# Shaping a helical minibinder against an N-acetyltransferase

How can a pair of helices fit a surface where exposed hydrocarbon, acidic side chains and polar backbone lie close together? Covering a greasy patch frees water, but any polar group buried alongside it needs a new partner. The surface here belongs to an N-acetyltransferase from Alphaproteobacteria.

Target sequence: MRYQVQAATSADVAYVANLLEDQHAAADWPEKQPCDRLIEACAFSTQIWAARRVSDGATTALWGVTPRLDNPEIGYVWMLPVAKFDGESRDFSMLCRLVFAEMLDQFPRLEQHIDTREDRMLDLLRELGFQIGAPQRQLGSPGILHHVWLESEHLRHPSNHPSGRMVH

Starting binder, 70 residues: MTIEEIKEKIEELKAEYDEIFEEMGRLLKEAGGDMELRLDIIAEAHHKSYKVIKKIRKYFKELREKEAAQ

Predicted complex (target, then binder):
């Protein structure tokens, strides 16, 4: 397998945060630092997962889940791919299946809100078994969002290749 | 505990959780670009919020059980 996924360490978070900060500094635009959003998400996530490229150990993606306070059986999931995965995007979707399976052990339902313009992310989520709600304007958000959710019986697992098998 | 007492406790814990998030936000803004300090701030906020979340989950379970017994 060209990538490994495991519980994130502080080194994984620091690596990605510095990468995002370097990218933001190179763009001459005034906006909130993307690494601050990552840092806040990590602080309140009960699970954080990292993908590392086997060839050099570079962190290529992070995922996390934050409990919803009014119903802690629901987890708000986030994901951040930060490097191009070698080969096709199927590697990323396979890693997502592994990560979301681990999250569903603690959270019977995973949720998020996705901007309607994120066509590629919405296609990925649909492929993984997420339900996608009608577009709605949410208070406090600048755009129009889809509420998306996943329950354990609808997660599509890697066929014939349980976790721990090498897949390329 | 009664259902109302459990609900009141959960609301107190939510307020505590929100205070942890707000304090972390203030500290992160003060830290600026100091990555080591920012990671320390995250670790402290994570430690505090994890304790609060465990309590919220405990009381939420108790609430569900009492409501089901009505």
């Amino acid at each position: 397998m060209r990538y490994q996924v495991q519980a994130a360490t502080s080194a994984d978070v620091a690596y990605v945060a510095n990468l995002l900060e370097d990218q933001h500094a190179a763009a001459d635009w005034p906006e909130k630092q993307p690494c601050d959003r990552l840092i806040e998400a990590c602080a309140f996530s009960t699970q954080i997962w990292a993908a590392r490229r086997v060839s050099d150990g570079a962190t290529t993606a992070l995922w996390g889940v934050t409990p919803r306070l009014d119903n802690p059986e629901i987890g708000y999931v986030w994901m951040l791919p930060v490097a191009k995965f070698d080969g096709e995007s199927r590697d990323f979707s396979m890693l997502c299946r592994l990560v979301f399976a681990e999250m569903l052990d603690q959270f019977p339902r995973l949720e998020q809100h996705i901007d309607t313009r994120e066509d590629r992310m919405l296609d990925l989520l649909r492929e993984l078994g997420f339900q996608i709600g009608a577009p709605q304007r949410q208070l406090g958000s600048p755009g129009i969002l889809h509420h998306v959710w996943l329950e354990s019986e609808h997660l599509r697992h890697p066929s014939n290749h349980p976790s721990g098998r090498m897949v390329h | 505990m009664t259902i109302e007492e459990i609900k009141e406790k959960i609301e107190e814990l939510k307020a505590e959780y929100d205070e942890i998030f707000e304090e972390m936000g203030r500290l992160l803004k003060e830290a600026g670009g100091d990555m080591e300090l920012r990671l320390d701030i995250i670790a402290e906020a994570h430690h505090k919020s994890y304790k609060v979340i465990k309590k919220i989950r405990k009381y939420f379970k108790e609430l569900r059980e009492k409501e089901a017994a009505q």

All structures and outcomes come from computer predictions, not measurements. Each mutant is made from, and compared with, the baseline, meaning the best design so far.

## The target's loop and exposed phenylalanine

Q: Binder Phe60, on helix 2, rests against target loop residues Asn71, Pro72 and Glu73. What does F60Y do?

A: The mutant ranks lower and cannot be placed reliably on the target. The added hydroxyl may be awkward to bury against this loop.

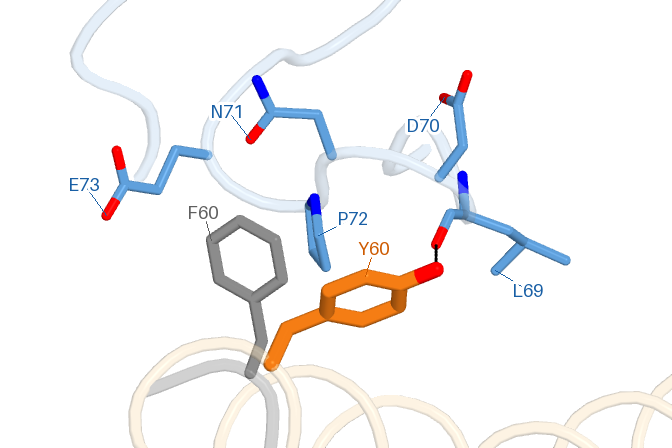
F60Y beside target Leu69 through Glu73, with the old side chain gray, the new one orange and target residues blue. Dashes in these pictures mark polar contacts in a single prediction; the text goes by what most predictions agree on, which may be fewer bonds.

Q: Binder Asp18, on helix 1, only grazes target Leu69. How does D18E fare?

A: Its rank is essentially unchanged, so Asp18 stays. Glutamate finds no lasting partner, suggesting a peripheral position. Elsewhere, binder Met35 leaves target Asn18, and binder Arg38 loses its salt bridge to target Glu21.

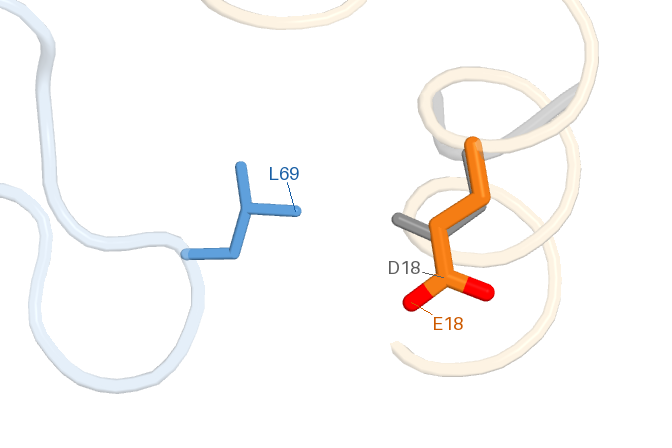
D18E beside target Leu69.

Q: Binder Phe21, on helix 1, lies against target Phe44. What follows from F21M?

A: It ranks lower. Methionine still meets Phe44, but binder Tyr17 and Ile20 lose that contact, and binder Met24 leaves target Glu40. Although helix 2 gains contacts, helix 1 seems less well seated without the ring.

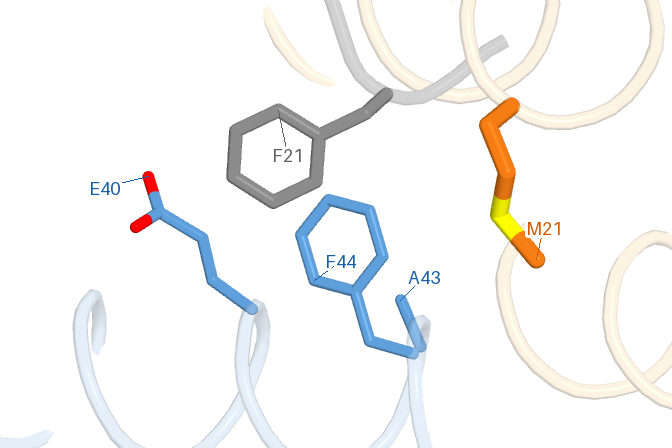
F21M with target Glu40, Ala43 and Phe44.

Q: What if F60M puts a flexible chain in place of the binder ring touching target Asn71, Pro72 and Glu73?

A: This mutant ranks far lower, with no dependable bound arrangement. The loop probably suits a flat ring better than a chain that is merely hydrophobic.

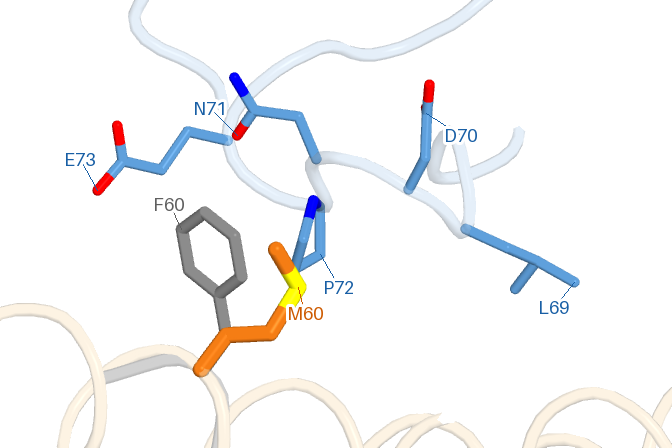
F60M laid onto the baseline pose, beside target Leu69 through Glu73.

## The acidic patch and the central backbone

Q: Binder Arg38, on helix 2, forms salt bridges with target Glu21 and Asp36. What is the effect of R38E?

A: The design ranks far lower, and its placement is uncertain. Reversing the charge likely turns attraction to those acids into repulsion.

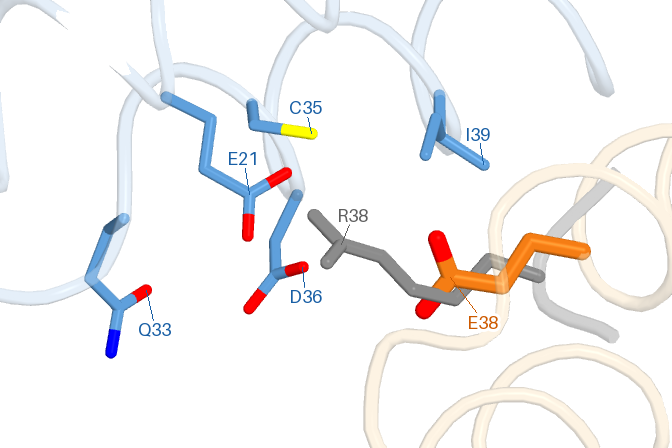
R38E with target Glu21, Asp36 and Ile39.

Q: Binder Ser49, on helix 2, touches target Phe44. How does S49R compare?

A: It ranks lower, and the prediction settles on no clear complex. A long, charged side chain may not fit where serine approaches the ring.

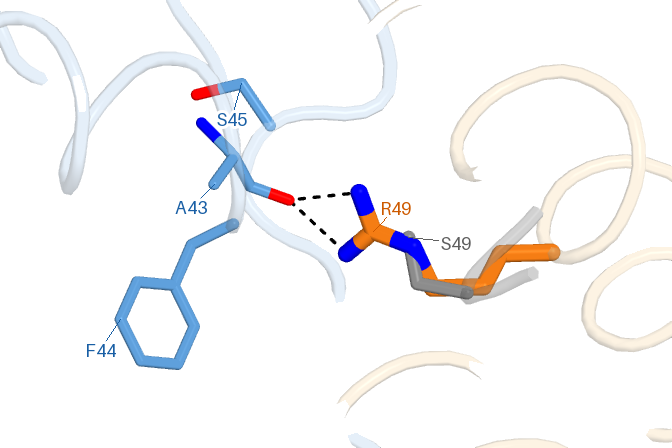
S49R with target Ala43, Phe44 and Ser45.

Q: Binder His46, on helix 2, contacts target Ala43 and hydrogen-bonds to the backbone of target Ser45. What does H46N do?

A: It ranks far higher and becomes the baseline. Asparagine keeps the Ala43 packing and hydrogen-bonds to the target backbone at Cys42, Ala43 and Ser45. Its compact amide, both donor and acceptor, probably matches the backbone groups exposed where the target helix ends.

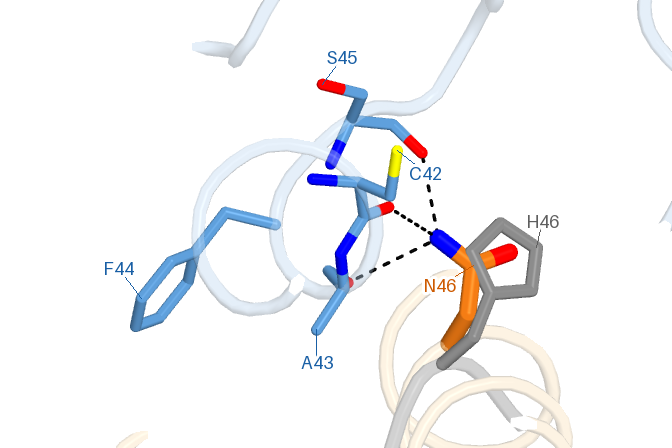
H46N with target Cys42 through Ser45.

## The flanks of helix 2

Q: With Asn46 in place, binder Phe60 still meets target Asn71, Pro72 and Glu73. Where does F60H land?

A: It ranks lower. Histidine keeps Pro72 and hydrogen-bonds to the backbone of target Leu69, but loses Asn71 and Glu73. Together, the mutants here suggest that a ring helps and a nonpolar ring helps most.

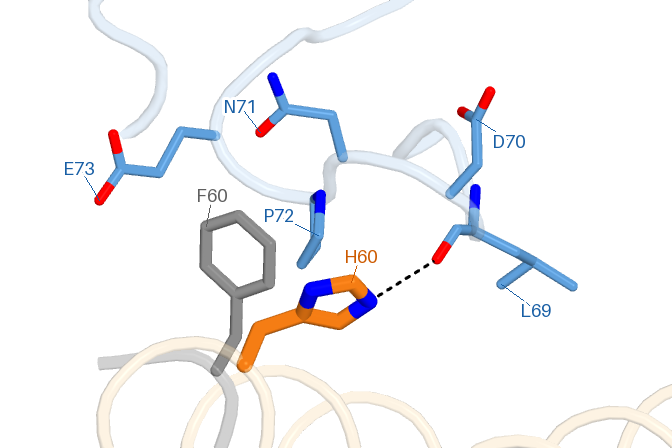
F60H beside target Leu69 through Glu73.

Q: Binder Met35, early in helix 2, leans on target Ala17. What comes of M35L?

A: The mutant ranks far lower, although leucine retains Ala17 and also reaches target Ile39. The contacts do not explain the drop.

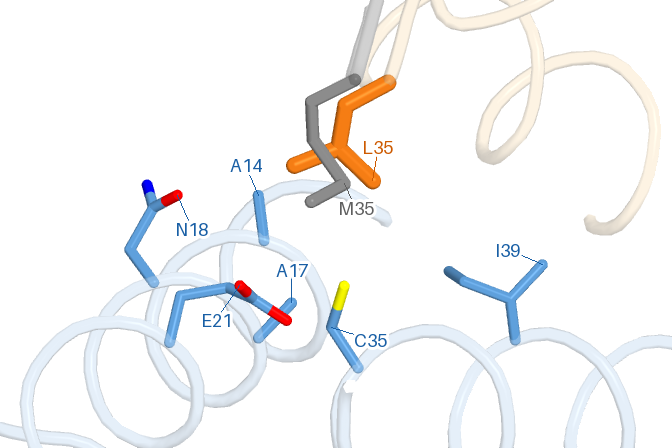
M35L with target Ala14, Ala17, Asn18 and Ile39.

Q: Binder Arg57, on helix 2, lies along target Pro72 and hydrogen-bonds to its backbone. What about R57H?

A: It ranks far lower. Histidine still touches Pro72 but bonds instead to the backbone of target Arg68 and Leu69. Binder residues 53, 56, 57 and 60 gather on Leu69, binder Lys14 loses it, and binder Phe60 leaves target Asn71. The shorter side chain may force a poorer fit to the loop.

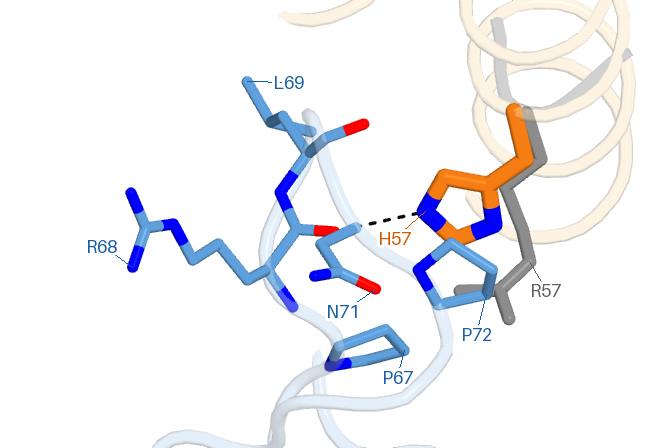
R57H with the old binder laid onto the new pose, near target Arg68, Leu69 and Pro72.

## Along the target helix from Asp36 to Phe44

Q: F21I exchanges the binder ring beside target Phe44 for a branched chain. How does it fare?

A: This design ranks lower. Isoleucine maintains the contact, but presumably offers Phe44 a less suitable surface than another aromatic ring does.

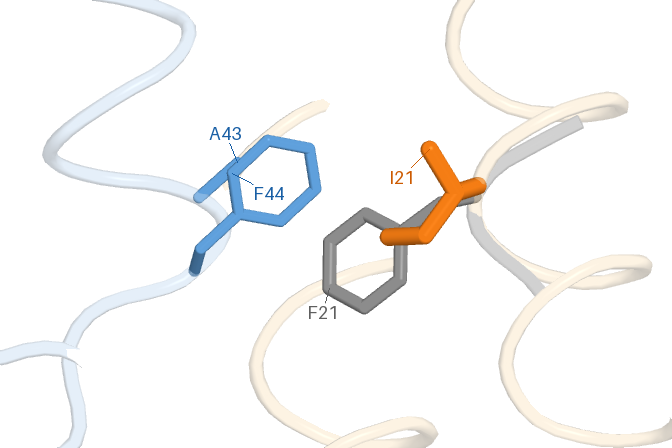
F21I with target Ala43 and Phe44.

Q: Binder Asn46 bonds to the backbone of target Cys42, Ala43 and Ser45. What happens with N46S?

A: It ranks far lower. Serine only brushes those residues, apparently too short to make the amide's hydrogen bonds. Reach seems to matter as well as polarity.

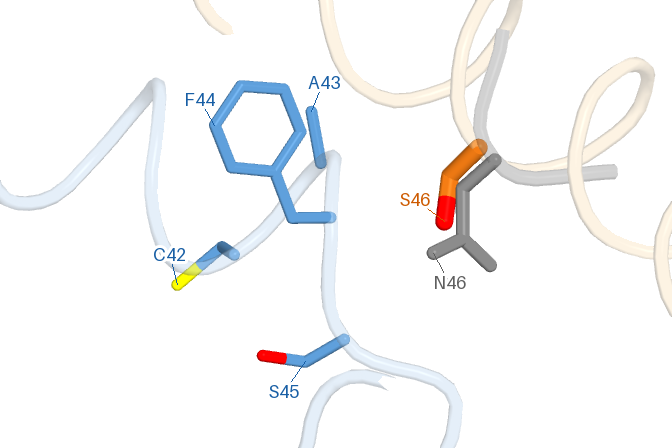
N46S with target Cys42 through Ser45.

Q: Binder Phe21 still contacts target Phe44. What does F21M do on the baseline containing Asn46?

A: Here it ranks far lower, with no trustworthy placement. The result again points to a preference for ring-against-ring packing.

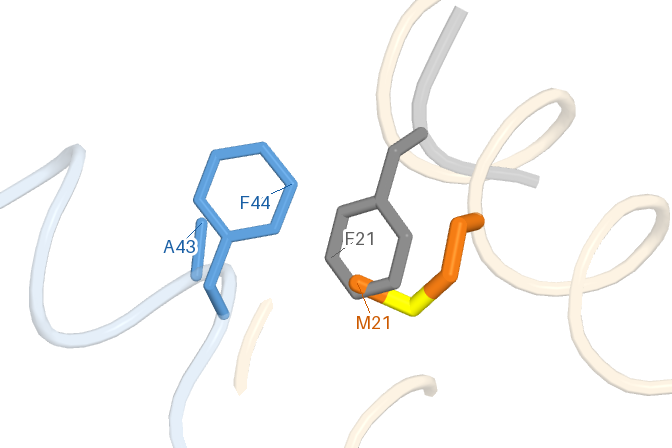
F21M with target Ala43 and Phe44.

Q: In this baseline, binder Arg38 pairs with target Asp36. How does R38K compare?

A: The mutant ranks far lower, even though lysine preserves the salt bridge and touches target Ile39. These contacts leave the loss unexplained; arginine's broad, flat guanidinium may supply a geometry that charge alone cannot.

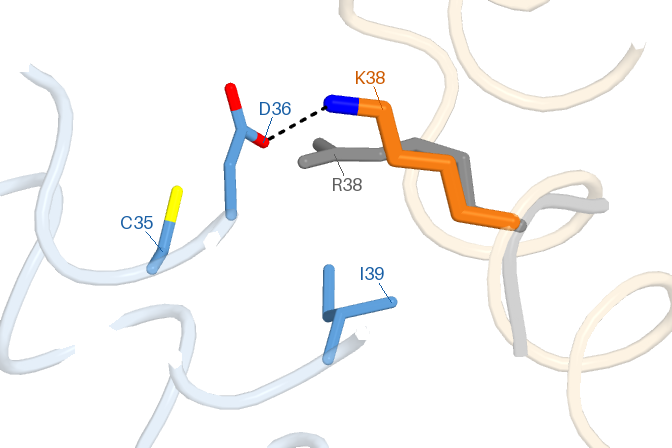
R38K with target Cys35, Asp36 and Ile39.

## Around the target's prolines and Glu73

Q: Binder Ile53, on helix 2, sits against target Pro67. What does I53F bring?

A: It ranks higher and joins H46N in the baseline. The ring spans target Thr46, Pro67, Pro72 and Phe107, probably filling a largely nonpolar hollow. Binder Asn46 and Ser49 also gain hydrogen bonds to the backbone of target Ala43, and binder Ile56 reaches Pro72.

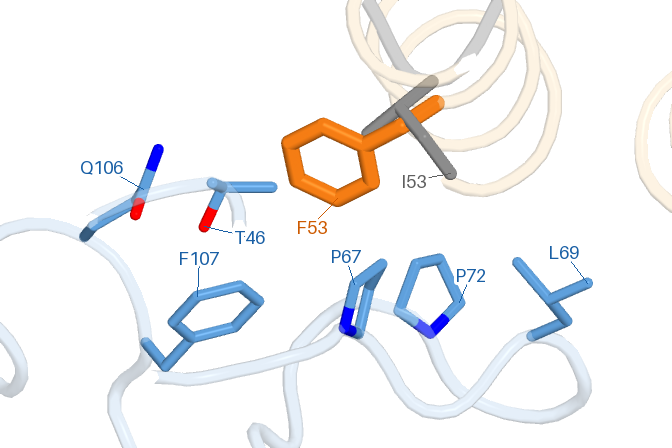
I53F with target Thr46, Pro67, Pro72 and Phe107.

Q: Binder Arg64, late in helix 2, forms a salt bridge with target Glu73. What follows from R64M?

A: The mutant ranks about level and is not kept. Methionine has no steady partner, and the backbone-to-backbone bond between binder Asn46 and target Ala43 disappears. A salt bridge at the rim may be worth little because water competes for both charges.

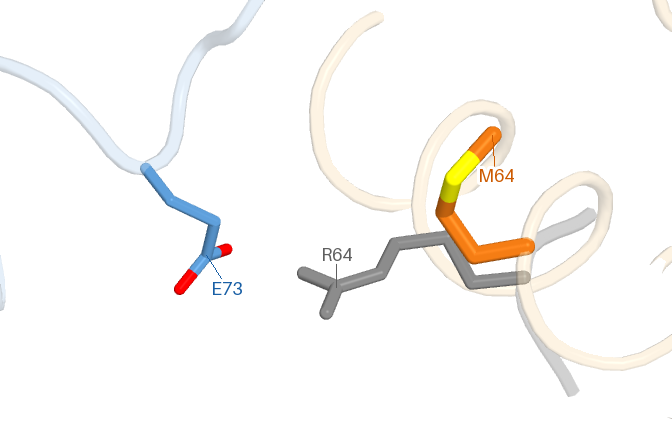
R64M beside target Glu73.

Q: Binder Phe53 contacts target Thr46, Pro67, Pro72 and Phe107. Where does F53K land?

A: It ranks far lower, and no convincing complex emerges. Lysine likely gives up the ring's broad packing while bringing a charge into nonpolar surroundings.

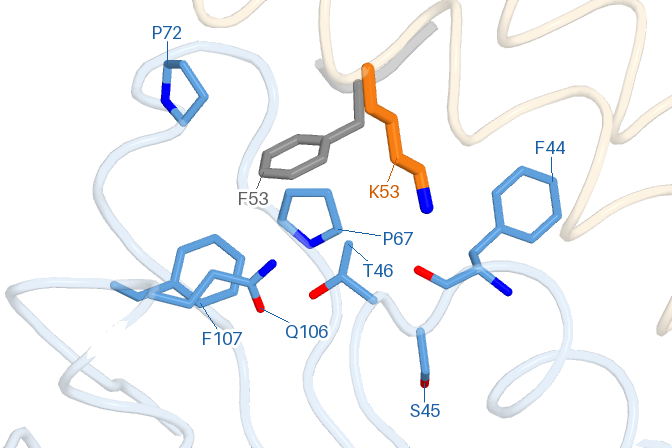
F53K laid onto the baseline pose, near target Thr46, Pro67, Pro72 and Phe107.

Q: What if R64V replaces the binder arginine paired with target Glu73?

A: The ranking holds about steady, and Arg64 stays. Valine makes no persistent contact; binder Phe60 picks up Glu73, while binder Arg57 leaves target Phe107. This salt bridge again appears dispensable.

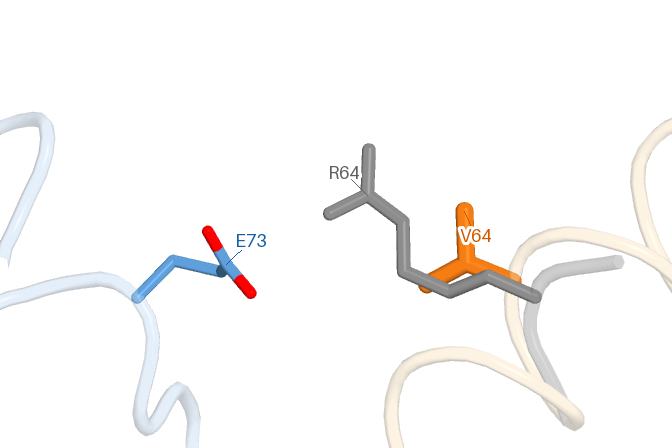
R64V beside target Glu73.

## The whole interface

The best design carries H46N/I53F and ranks far higher than the start, with a confidently predicted interface.

Final sequence: MTIEEIKEKIEELKAEYDEIFEEMGRLLKEAGGDMELRLDIIAEANHKSYKVFKKIRKYFKELREKEAAQ

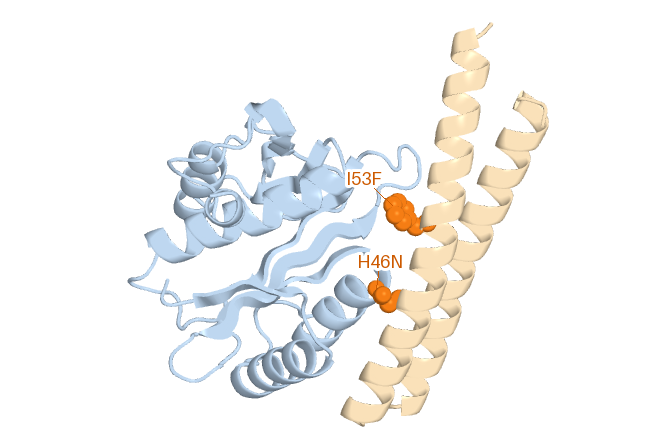
The final complex, with the target pale blue, the binder pale orange and the H46N/I53F side chains as orange spheres.

At the centre, the predictions favor asparagine at binder position 46, where its amide reaches the backbone of target Cys42, Ala43 and Ser45. Around it they favor nonpolar rings: binder Phe21 against target Phe44, binder Phe53 among the target's prolines and Phe107, and binder Phe60 on the loop at target Pro72.

On the flanks, they favor binder Met35 beside target Ala17, binder Arg38 facing target Glu21 and Asp36, and binder Arg57 reaching the backbone of target Pro72. Binder positions 18 and 64 tolerate the changes tried.

For predicted binding, avoid an acid at binder position 38, long positive side chains at 49 or 53, serine at 46, and polar or nonaromatic substitutes for the rings. Treat seemingly conservative changes with care too: M35L and R38K keep their partners and add contact, yet rank far lower.